User: The target is a fimbrial protein from Enterobacteriaceae, possibly one domain of it, and the starting binder is an antibody Fv. Residues are numbered sequentially along each chain shown.
Target: MAREKSFIINLQDCGTDVSTVDVTFSGTPDGVQSEMLSIESGMDAASGLAIAILDDAKILIPLNQASKDYSLHSGKVPLTFYAQLRPVNSDVQSGKVNASATFVLHYD
Starting sequence: VH: EVQLQQSGAELVKPGASVKLSCTASGFTITDYRMHWVKQRPEQGLEWIGRIIVRLGSIRYDPKFQGKATITADTSSNSAYLQVSSLTSEDTAVYYCARKEERGSHLRYWGQGTSVTVSS VL: DIQMTQTTSSLSASLGDRVTISCRASQDIIFFLNWYQQKPDGTVKLLIYYTSNLQSGVPSRFSGSGSGTDYSLTISNLEQEDVATYFCQQTKNLPNTFGGGTKLEIK

Computed backbone of the complex, before any changes:
């Protein structure tokens, strides 16, 4: 069973000039599954795994590519995502899972 | 197959208005954004504006505010550009284009409509 | 508004050459940069999106790079069909402005 955690990027309506937003996640891609985020290597680090970043419908958002468009409205707009561990080879070793990504919001 | 078919060339008098059409096939415009781009003879591309059809959200480059009017008609699966108070500066080819489902790039372009304003 | 500058308006090169077309933004556009090809008959086609992503069906001799305010399109092994005008476009902000274009000709 894949492990996952949800996370939320909360937006507030920024004004009358914007109607939608999308998100692009950037980070170090896995060496084999380049759409997924690499786990930091190290003595205690897990191996054979990568992190898939998923939208609210659990559809993969490839690294360095835009998410679907989200509609904006007045008030708070929570954008829900999932970070899901996935095996990328047959030799999975447990350990620490540390990774980082940045995100860029693109309002339209 | 995604296609954008634009209306035919227009020869119009100064001071008049013209309404150009862009009819979509292979997709339903309700779910997409439609952009309009102007190109004067021997000139570059100028972004006019876009409509997010489902939301009815329209944005223009300020220099086209009041000159251009973007609309859409979901029953005919078409987007429209009206250019008013025509002058020689409005003589151009006008393109419609559709944004890709993800991202901000214009994947599909119409063939362009030539508008000539002559006295 | 973000201004896009293509300082080279016209470029002449030989078949098989490697050419680079530059595009500069008036502010950081954070990779929100697309490249389009307009053939002499007026047909417009997307080549590159988000700085370096090659659009499906575009030959691999086209590539894009850049960051911040400075971006470029590279055509390796120039072919006759590459005779066209090339436009960059930023999409970080509305209006989504285009560069002035670079017309490529074969000697």
């Amino acid at each position: 069973m894949a492990r996952e955690k949800s996370f939320i990027i909360n937006l507030q309506d920024c004004g009358t000039d914007v109607s939608t937003v999308d998100v692009t996640f950037s980070g170090t891609p896995d060496g084999v599954q380049s759409e997924m985020l690499s786990i930091e290597s190290g003595m205690d680090a897990a191996s054979g795994l990568a992190i898939a970043i998923l939208d609210d419908a659990k559809i993969l958002i490839p690294l360095n590519q835009a998410s679907k468009d989200y509609s904006l409205h007045s008030g708070k707009v929570p954008l829900t995502f999932y970070a899901q561990l996935r095996p990328v080879n047959s030799d999975v070793q447990s350990g620490k899972v540390n990774a980082s990504a940045t995100f860029v919001l693109h309002y339209d | 197959e995604v296609q954008l078919q634009q209306s035919g060339a227009e020869l119009v008098k100064p001071g008049a208005s013209v309404k150009l059409s862009c009819t979509a096939s292979g997709f339903t415009i309700t779910d997409y954004r439609m952009h309009w781009v102007k190109q004067r003879p021997e000139q570059g591309l100028e972004w006019i504006g876009r409509i997010i059809v489902r939301l009815g959200s329209i944005r223009y480059d300020p220099k086209f505010q009041g000159k251009a009017t973007i609309t859409a008609d979901t029953s005919s699966n078409s987007a429209y550009l009206q250019v008013s108070s025509l002058t020689s500066e409005d003589t151009a080819v006008y393109y419609c284009a559709r944004k890709e489902e993800r991202g901000s790039h214009l994947r599909y372009w119409g063939q362009g409509t030539s508008v000539t304003v002559s006295s | 508004d973000i201004q896009m500058t293509q300082t080279t308006s016209s470029l002449s090169a030989s078949l098989g050459d490697r050419v680079t077309i530059s595009c500069r933004a008036s502010q950081d556009i954070i990779f929100f940069l697309n490249w389009y090809q307009q053939k002499p008959d007026g047909t417009v086609k997307l080549l590159i999106y988000y700085t370096s992503n090659l659009q499906s069906g575009v030959p691999s001799r086209f590539s894009g790079s850049g960051s911040g305010t400075d971006y470029s399109l590279t055509i390796s092994n120039l072919e006759q069909e590459d005779v066209a005008t090339y436009f960059c476009q930023q999409t970080k902000n509305l209006p989504n402005t285009f560069g002035g274009g670079t017309k490529l000709e074969i000697k």
All structures and binding effects discussed here are computed; none has been measured. The first candidate carries one heavy-chain substitution in CDR-H1, R33K. How does it compare with the starting sequence?

Expert: It comes out far ahead in the prediction, so Lys33 is carried forward. The contacts don't explain the size of that gain. Heavy-chain Arg33 hydrogen-bonds to target Thr20, packs against Thr20 and Asp108, and forms salt bridges with Asp69 and Asp108. Lys33 does all of the same. What can be said is that both side chains are positively charged, which suits a spot between two acidic residues.

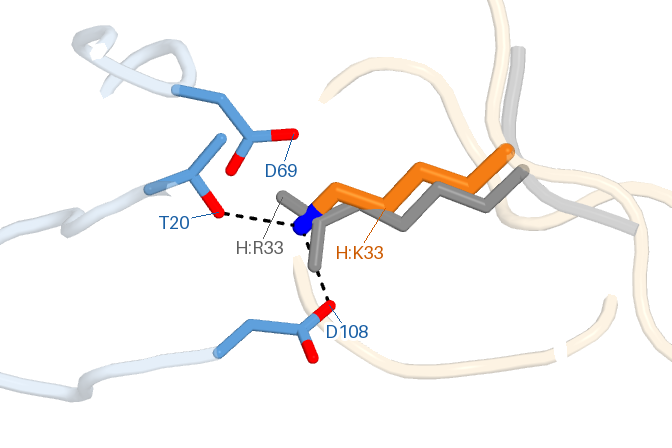
Heavy-chain R33K, with the old side chain in gray, the new one in orange and target residues Thr20, Asp69 and Asp108 in blue. Here and below, any dashes link polar atoms that lie close in one sampled model; some don't hold up in repeat predictions, and the text doesn't count them.

User: The next candidate adds three substitutions to that parent sequence: heavy-chain S104W in CDR-H3, light-chain Y49F in the framework and light-chain L94F in CDR-L3. What do three aromatic side chains do?

Expert: The modelled interface deteriorates, and the parent sequence stays as it was. Yet the contacts grow. Ser104 only grazes target His106, while Trp104 hydrogen-bonds to Asp22 and His106 and packs against both, as well as Tyr107 and Asp108. Phe49 now packs on Gln65, and Phe94 on Asp108, where the original residues made only slight contact. Nothing in this list accounts for the loss, and the three changes can't be separated. More contact is evidently not always a better prediction.

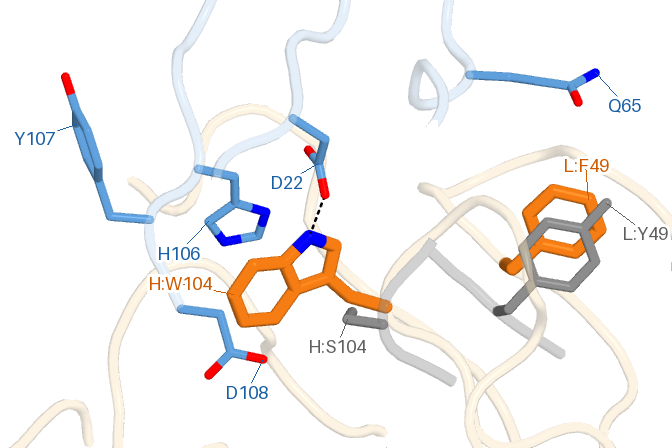
Heavy-chain S104W and light-chain Y49F, with target residues Asp22, Gln65, His106, Tyr107 and Asp108.

User: Now a single heavy-chain substitution in CDR-H3, R102V. Does a small greasy side chain serve there?

Expert: This candidate falls far behind the parent sequence in the prediction and is dropped. Arg102 forms a salt bridge with target Asp55 and packs on Ser67; Val102 merely packs on Ala66. Heavy-chain Arg50 gains a hydrogen bond to the backbone of Asp108, but that doesn't rescue the candidate. The likely reason is charge: valine has none to offer Asp55.

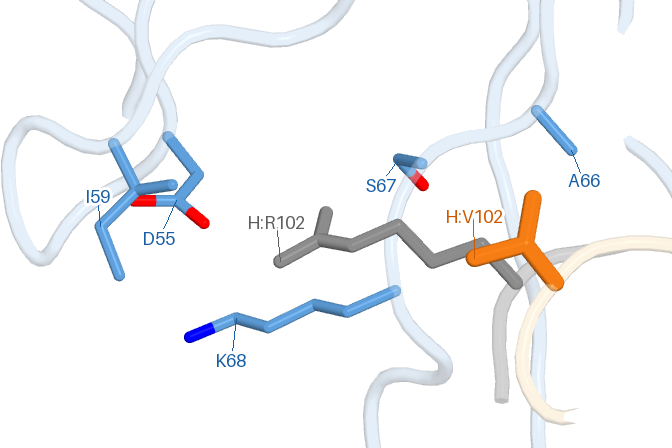
Heavy-chain R102V, with target residues Asp55, Ile59, Ala66, Ser67 and Lys68.

User: What if the same position takes a large aromatic instead? This candidate combines heavy-chain R102W with light-chain F32Q in CDR-L1 and L94N in CDR-L3.

Expert: It also comes out behind, though not by as much as R102V. Trp102 packs on target Ser67 and Lys68, but the salt bridge to Asp55 is gone. Light-chain Phe32 packs on Val104 and His106, whereas Gln32 holds no steady contact. On the other side of the ledger, Asn94 hydrogen-bonds to Asp108, and heavy-chain Arg59 picks up a salt bridge with Asp108. The lost charge pairing and the lost aromatic packing may both contribute; the model can't apportion the blame. The parent sequence still differs from the start only by Lys33.

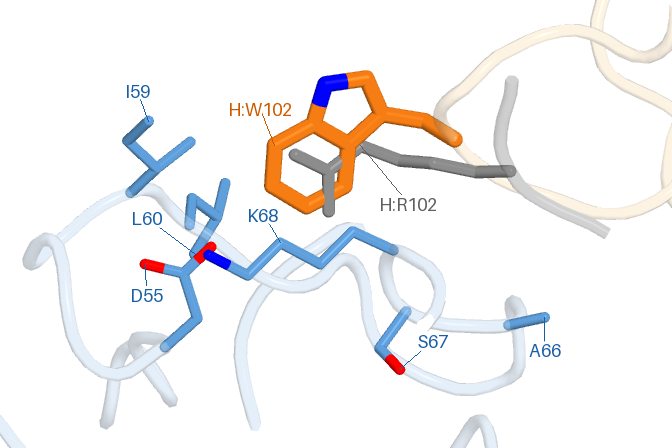
Heavy-chain R102W, with target residues Asp55, Ile59, Leu60, Ala66, Ser67 and Lys68.

User: Moving to CDR-H2, a candidate has the heavy-chain substitution I52H alone. What does swapping a greasy residue for a polar ring do?

Expert: The modelled interface deteriorates, and Ile52 stays. Both isoleucine and histidine make only slight contact with target Ser19 and Thr20, so the direct contacts say little. The visible change is at a neighbor: heavy-chain Lys33 loses its salt bridge with Asp69. That loss may be part of the cost.

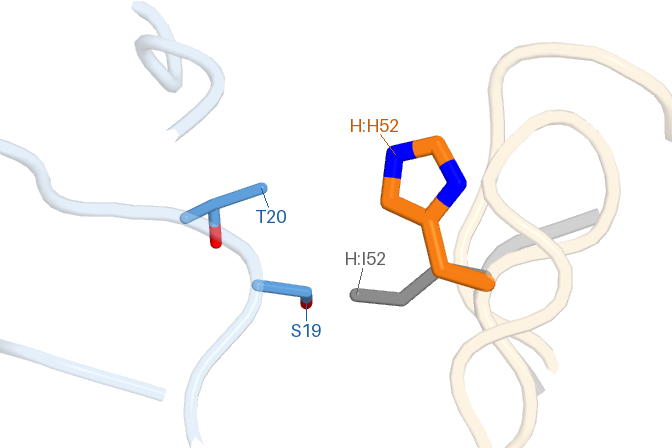
Heavy-chain I52H, with target residues Ser19 and Thr20.

User: Still in CDR-H2, how about heavy-chain L55I, a swap between two isomers?

Expert: Even this conservative substitution comes out behind in the prediction, so leucine is kept. Leu55 packs on target Ser19, while Ile55 only skims it. Since the two side chains are equally greasy and contain the same atoms, their different shape is the probable cause.

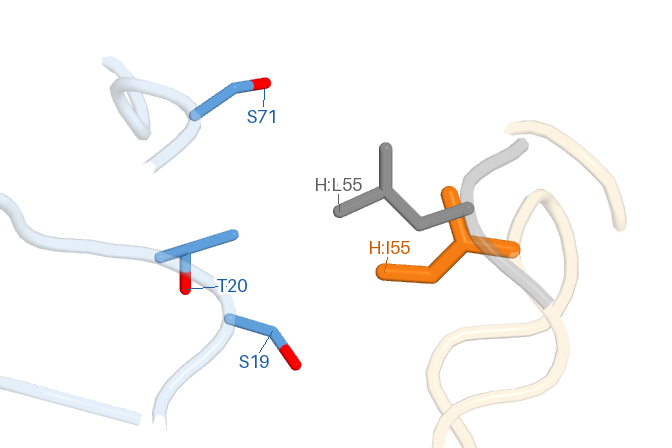
Heavy-chain L55I, with target residues Ser19, Thr20 and Ser71.

User: Next door is heavy-chain R54Y, another single substitution in CDR-H2. Is giving up a positive charge harmful here too?

Expert: No, this candidate comes out ahead, and Tyr54 joins Lys33 in the parent sequence. Arg54 has no steady contact with the target, so no salt bridge is sacrificed. Tyr54 makes light contact with Thr20, Asp69 and Ser71. A side chain both aromatic and polar may suit that polar patch, though contacts this slight are thin evidence.

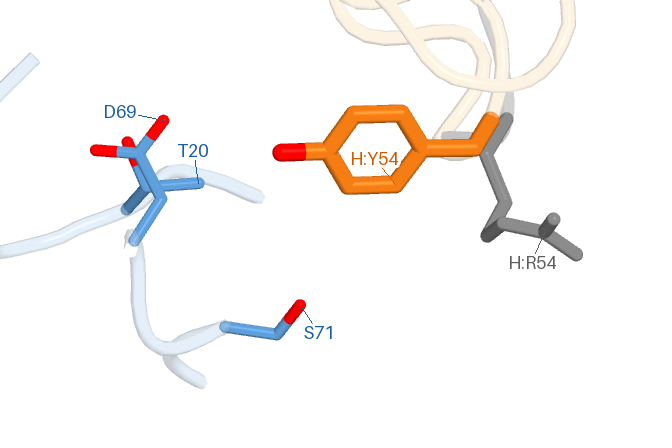
Heavy-chain R54Y, with target residues Thr20, Asp69 and Ser71.

User: Against this new parent sequence, a candidate combines heavy-chain R50L and I52R, both in CDR-H2, with light-chain Y50W in CDR-L2. What happens when the charge moves from position 50 to 52?

Expert: The prediction puts it far behind, and none of the three is kept. In the parent sequence, heavy-chain Arg50 packs on target Asp108 and forms a salt bridge with it, Ile52 lies lightly near Ser19, Thr20 and Asp108, and light-chain Tyr50 packs on Thr24. For the candidate, the model finds no placement it trusts, so there are no new contacts to interpret. Removing the charge that pairs with Asp108 is a plausible contributor, but the trio isn't separated.

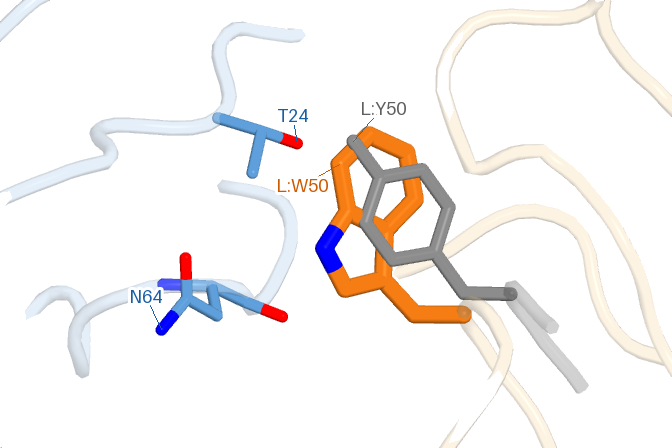
Light-chain Y50W, with target residues Thr24 and Asn64.

User: Consider light-chain T91L by itself, in CDR-L3. Does the extra greasy bulk help?

Expert: The candidate ranks behind the parent sequence in the prediction, and Thr91 remains. The backbone of residue 91 hydrogen-bonds to target His106 with either side chain. Elsewhere, heavy-chain Ser104 gains a hydrogen bond to His106 and light-chain Asn53 gains one to the backbone of Asn64, while heavy-chain Arg102 loses one to the backbone of Leu60. That mixed balance doesn't clearly explain the result.

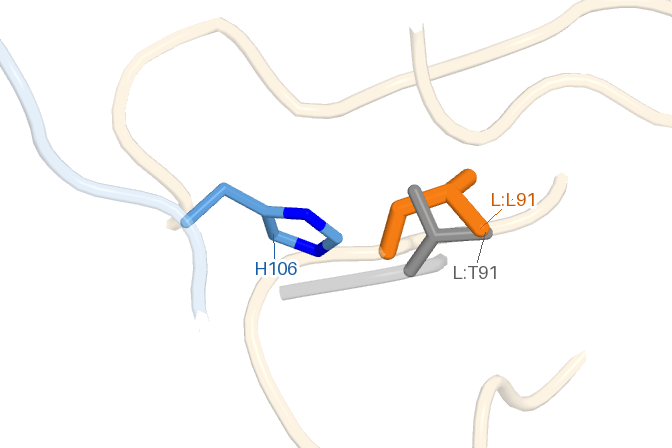
Light-chain T91L, with target residue His106.

User: Back in CDR-H2, the heavy-chain substitution S57N is tried alone. Does a longer polar side chain change anything?

Expert: The modelled interface neither improves nor deteriorates appreciably, so the parent sequence keeps Ser57. Serine has no steady contact there, whereas Asn57 packs on target Ser19. Light-chain Asn53 also gains a hydrogen bond to the backbone of Asn64. These additions seem to be worth little in the prediction.

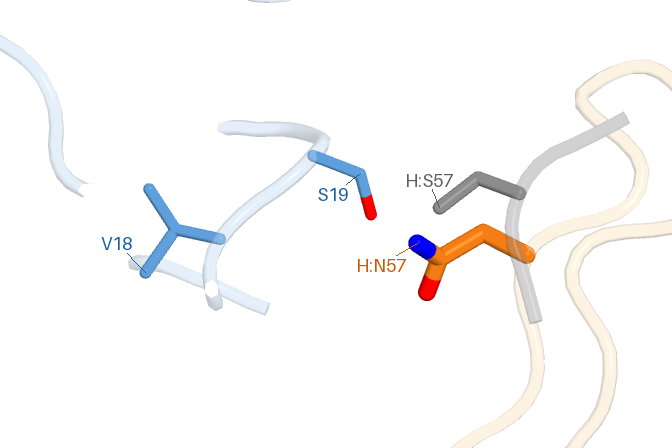
Heavy-chain S57N, with target residues Val18 and Ser19.

User: And heavy-chain T30R in CDR-H1, which adds a positive charge?

Expert: It comes out level with the parent sequence and isn't carried forward. Neither Thr30 nor Arg30 holds steady contact with the target, which fits the lack of effect: a charge without a nearby partner has little to do. The one recorded change is that light-chain Ile30 stops packing on target Val104.

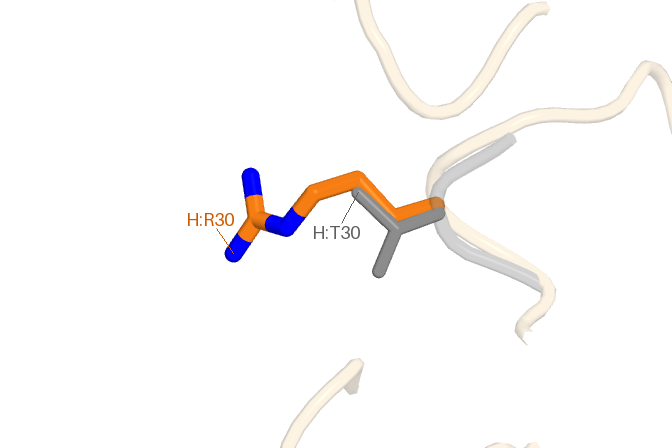
Heavy-chain T30R, with no target residue close enough to be drawn.

User: The next candidate places two phenylalanines in CDR-H3, heavy-chain R102F and S104F, alongside light-chain L94P in CDR-L3. How does that fare?

Expert: Far behind, according to the prediction, and the parent sequence is unchanged. Arg102 has a salt bridge with target Asp55, a hydrogen bond to the backbone of Leu60 and packing on Ser67. Phe102 packs on Ser67 and Lys68 but can't replace the polar links. Phe104 does gain packing on His106 and Asp108, while Pro94 loses leucine's slight touch on Asp108. Losing the charge at 102 again looks costly, although the other two changes may share in it.

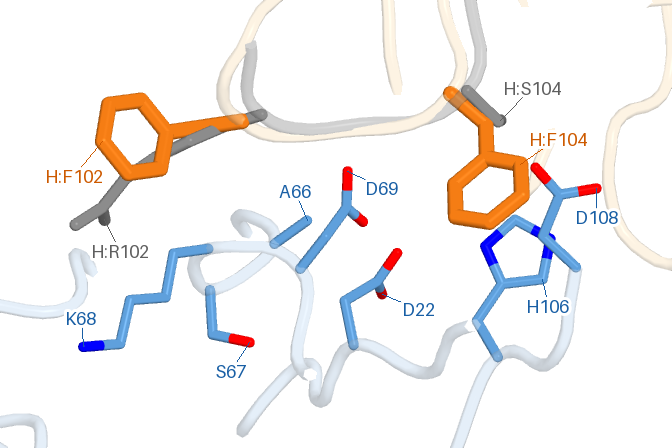
Heavy-chain R102F and S104F, with target residues Asp22, Ala66, Ser67, Lys68, Asp69, His106 and Asp108.

User: Now S57N returns in the heavy chain, joined by light-chain F31K in CDR-L1 and N96Y in CDR-L3. Does the company matter?

Expert: This candidate comes out ahead, and all three substitutions enter the parent sequence. Asn96 has no steady contact, but Tyr96 hydrogen-bonds to target Asp108 and packs on it. Position 31 has no steady contact before or after, and nor does position 57 this time. Light-chain Asn53 again hydrogen-bonds to the backbone of Asn64. Because S57N alone came out level, Tyr96 is the likeliest source of the gain, but F31K was never tested apart from it.

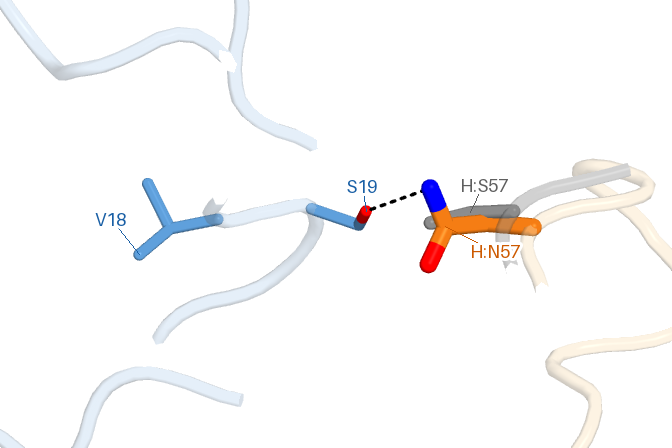
Heavy-chain S57N, with target residues Val18 and Ser19.

User: With those in place, what does heavy-chain K99H do in CDR-H3?

Expert: The modelled interface deteriorates, so Lys99 stays. Lysine forms a salt bridge with target Asp69; His99 loses it and only brushes Asp108. Histidine is mostly uncharged at neutral pH, which probably makes it a weaker partner for an acidic residue.

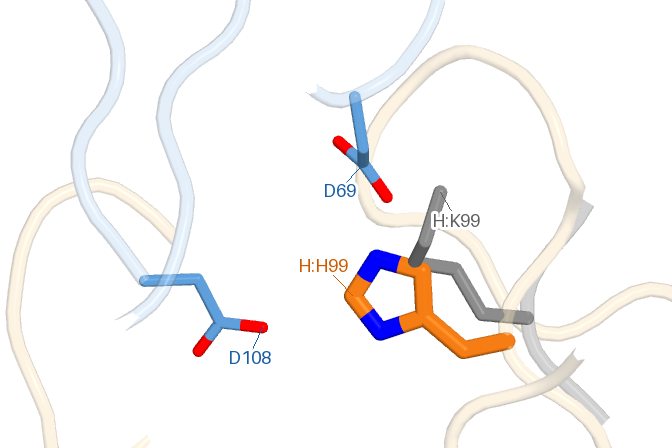
Heavy-chain K99H, with target residues Asp69 and Asp108.

User: Another triple: heavy-chain R50N in CDR-H2 and G103E in CDR-H3, with light-chain Y49H in the framework. What is the outcome?

Expert: It lands far behind the parent sequence in the prediction, and nothing is adopted. Arg50's salt bridge with target Asp108 shrinks to a slight touch from Asn50. Heavy-chain Arg59 compensates in part, taking up a salt bridge, packing and a backbone-directed hydrogen bond at Asp108. Glu103 makes only slight contact with Gln65 and Ala66, His49 loses the faint contact with Gln65, and heavy-chain Arg102 loses its hydrogen bond to the backbone of Leu60. The missing charge at position 50 is a reasonable suspect, not a proven one.

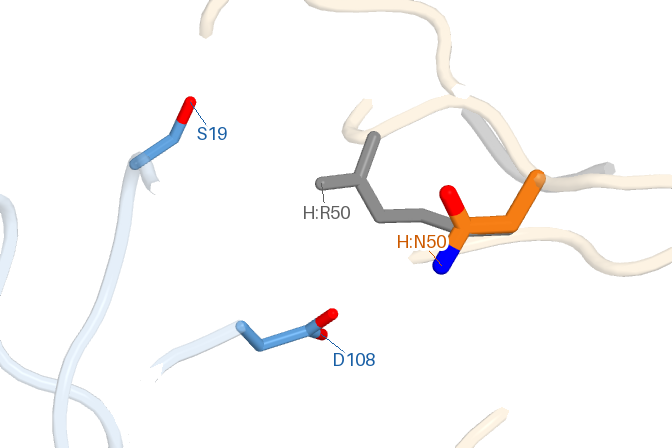
Heavy-chain R50N, with target residues Ser19 and Asp108.

User: Which sequence is the overall best, and what does this target want from a binder?

Expert: The best is the parent sequence that last candidate was compared with. It carries heavy-chain R33K + R54Y + S57N and light-chain F31K + N96Y, and is predicted to be far better than the start.
Final sequence: VH: EVQLQQSGAELVKPGASVKLSCTASGFTITDYKMHWVKQRPEQGLEWIGRIIVYLGNIRYDPKFQGKATITADTSSNSAYLQVSSLTSEDTAVYYCARKEERGSHLRYWGQGTSVTVSS VL: DIQMTQTTSSLSASLGDRVTISCRASQDIIKFLNWYQQKPDGTVKLLIYYTSNLQSGVPSRFSGSGSGTDYSLTISNLEQEDVATYFCQQTKNLPYTFGGGTKLEIK

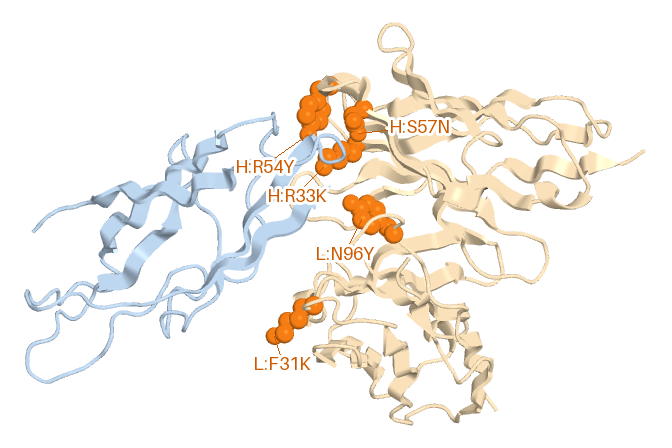
The whole final complex, with the target in pale blue, the binder in pale orange and the side chains that differ from the start as orange spheres.

Above all, the predictions favor positive charge in the heavy chain, placed opposite the target's acidic residues. Lys33 reaches Asp69 and Asp108, Arg50 pairs with Asp108, Lys99 with Asp69, and Arg102 with Asp55. Lysine is preferred to arginine at 33, for reasons the contacts don't show. At 102, valine alone is heavily penalized, and tryptophan and phenylalanine both appear in losing combinations. The evidence at 50 comes only from combinations.

Charge isn't wanted everywhere: tyrosine is favored over arginine at heavy-chain 54, and arginine at 30 adds nothing. Leucine at 55 packs on Ser19 better than isoleucine, and isoleucine at 52 is preferred to histidine.

In the light chain, the model favors keeping Thr91, whose backbone bonds to His106, and probably gains from Tyr96 at Asp108. Ile30 and Phe32 supply greasy and aromatic packing around Val104 and His106, though replacing Phe32 was tested only in a group.

What to avoid is trading a paired charge for greasy bulk, or counting contacts as if each were a gain. Large aromatics at heavy-chain 104 add contacts, yet both candidates carrying them come out behind.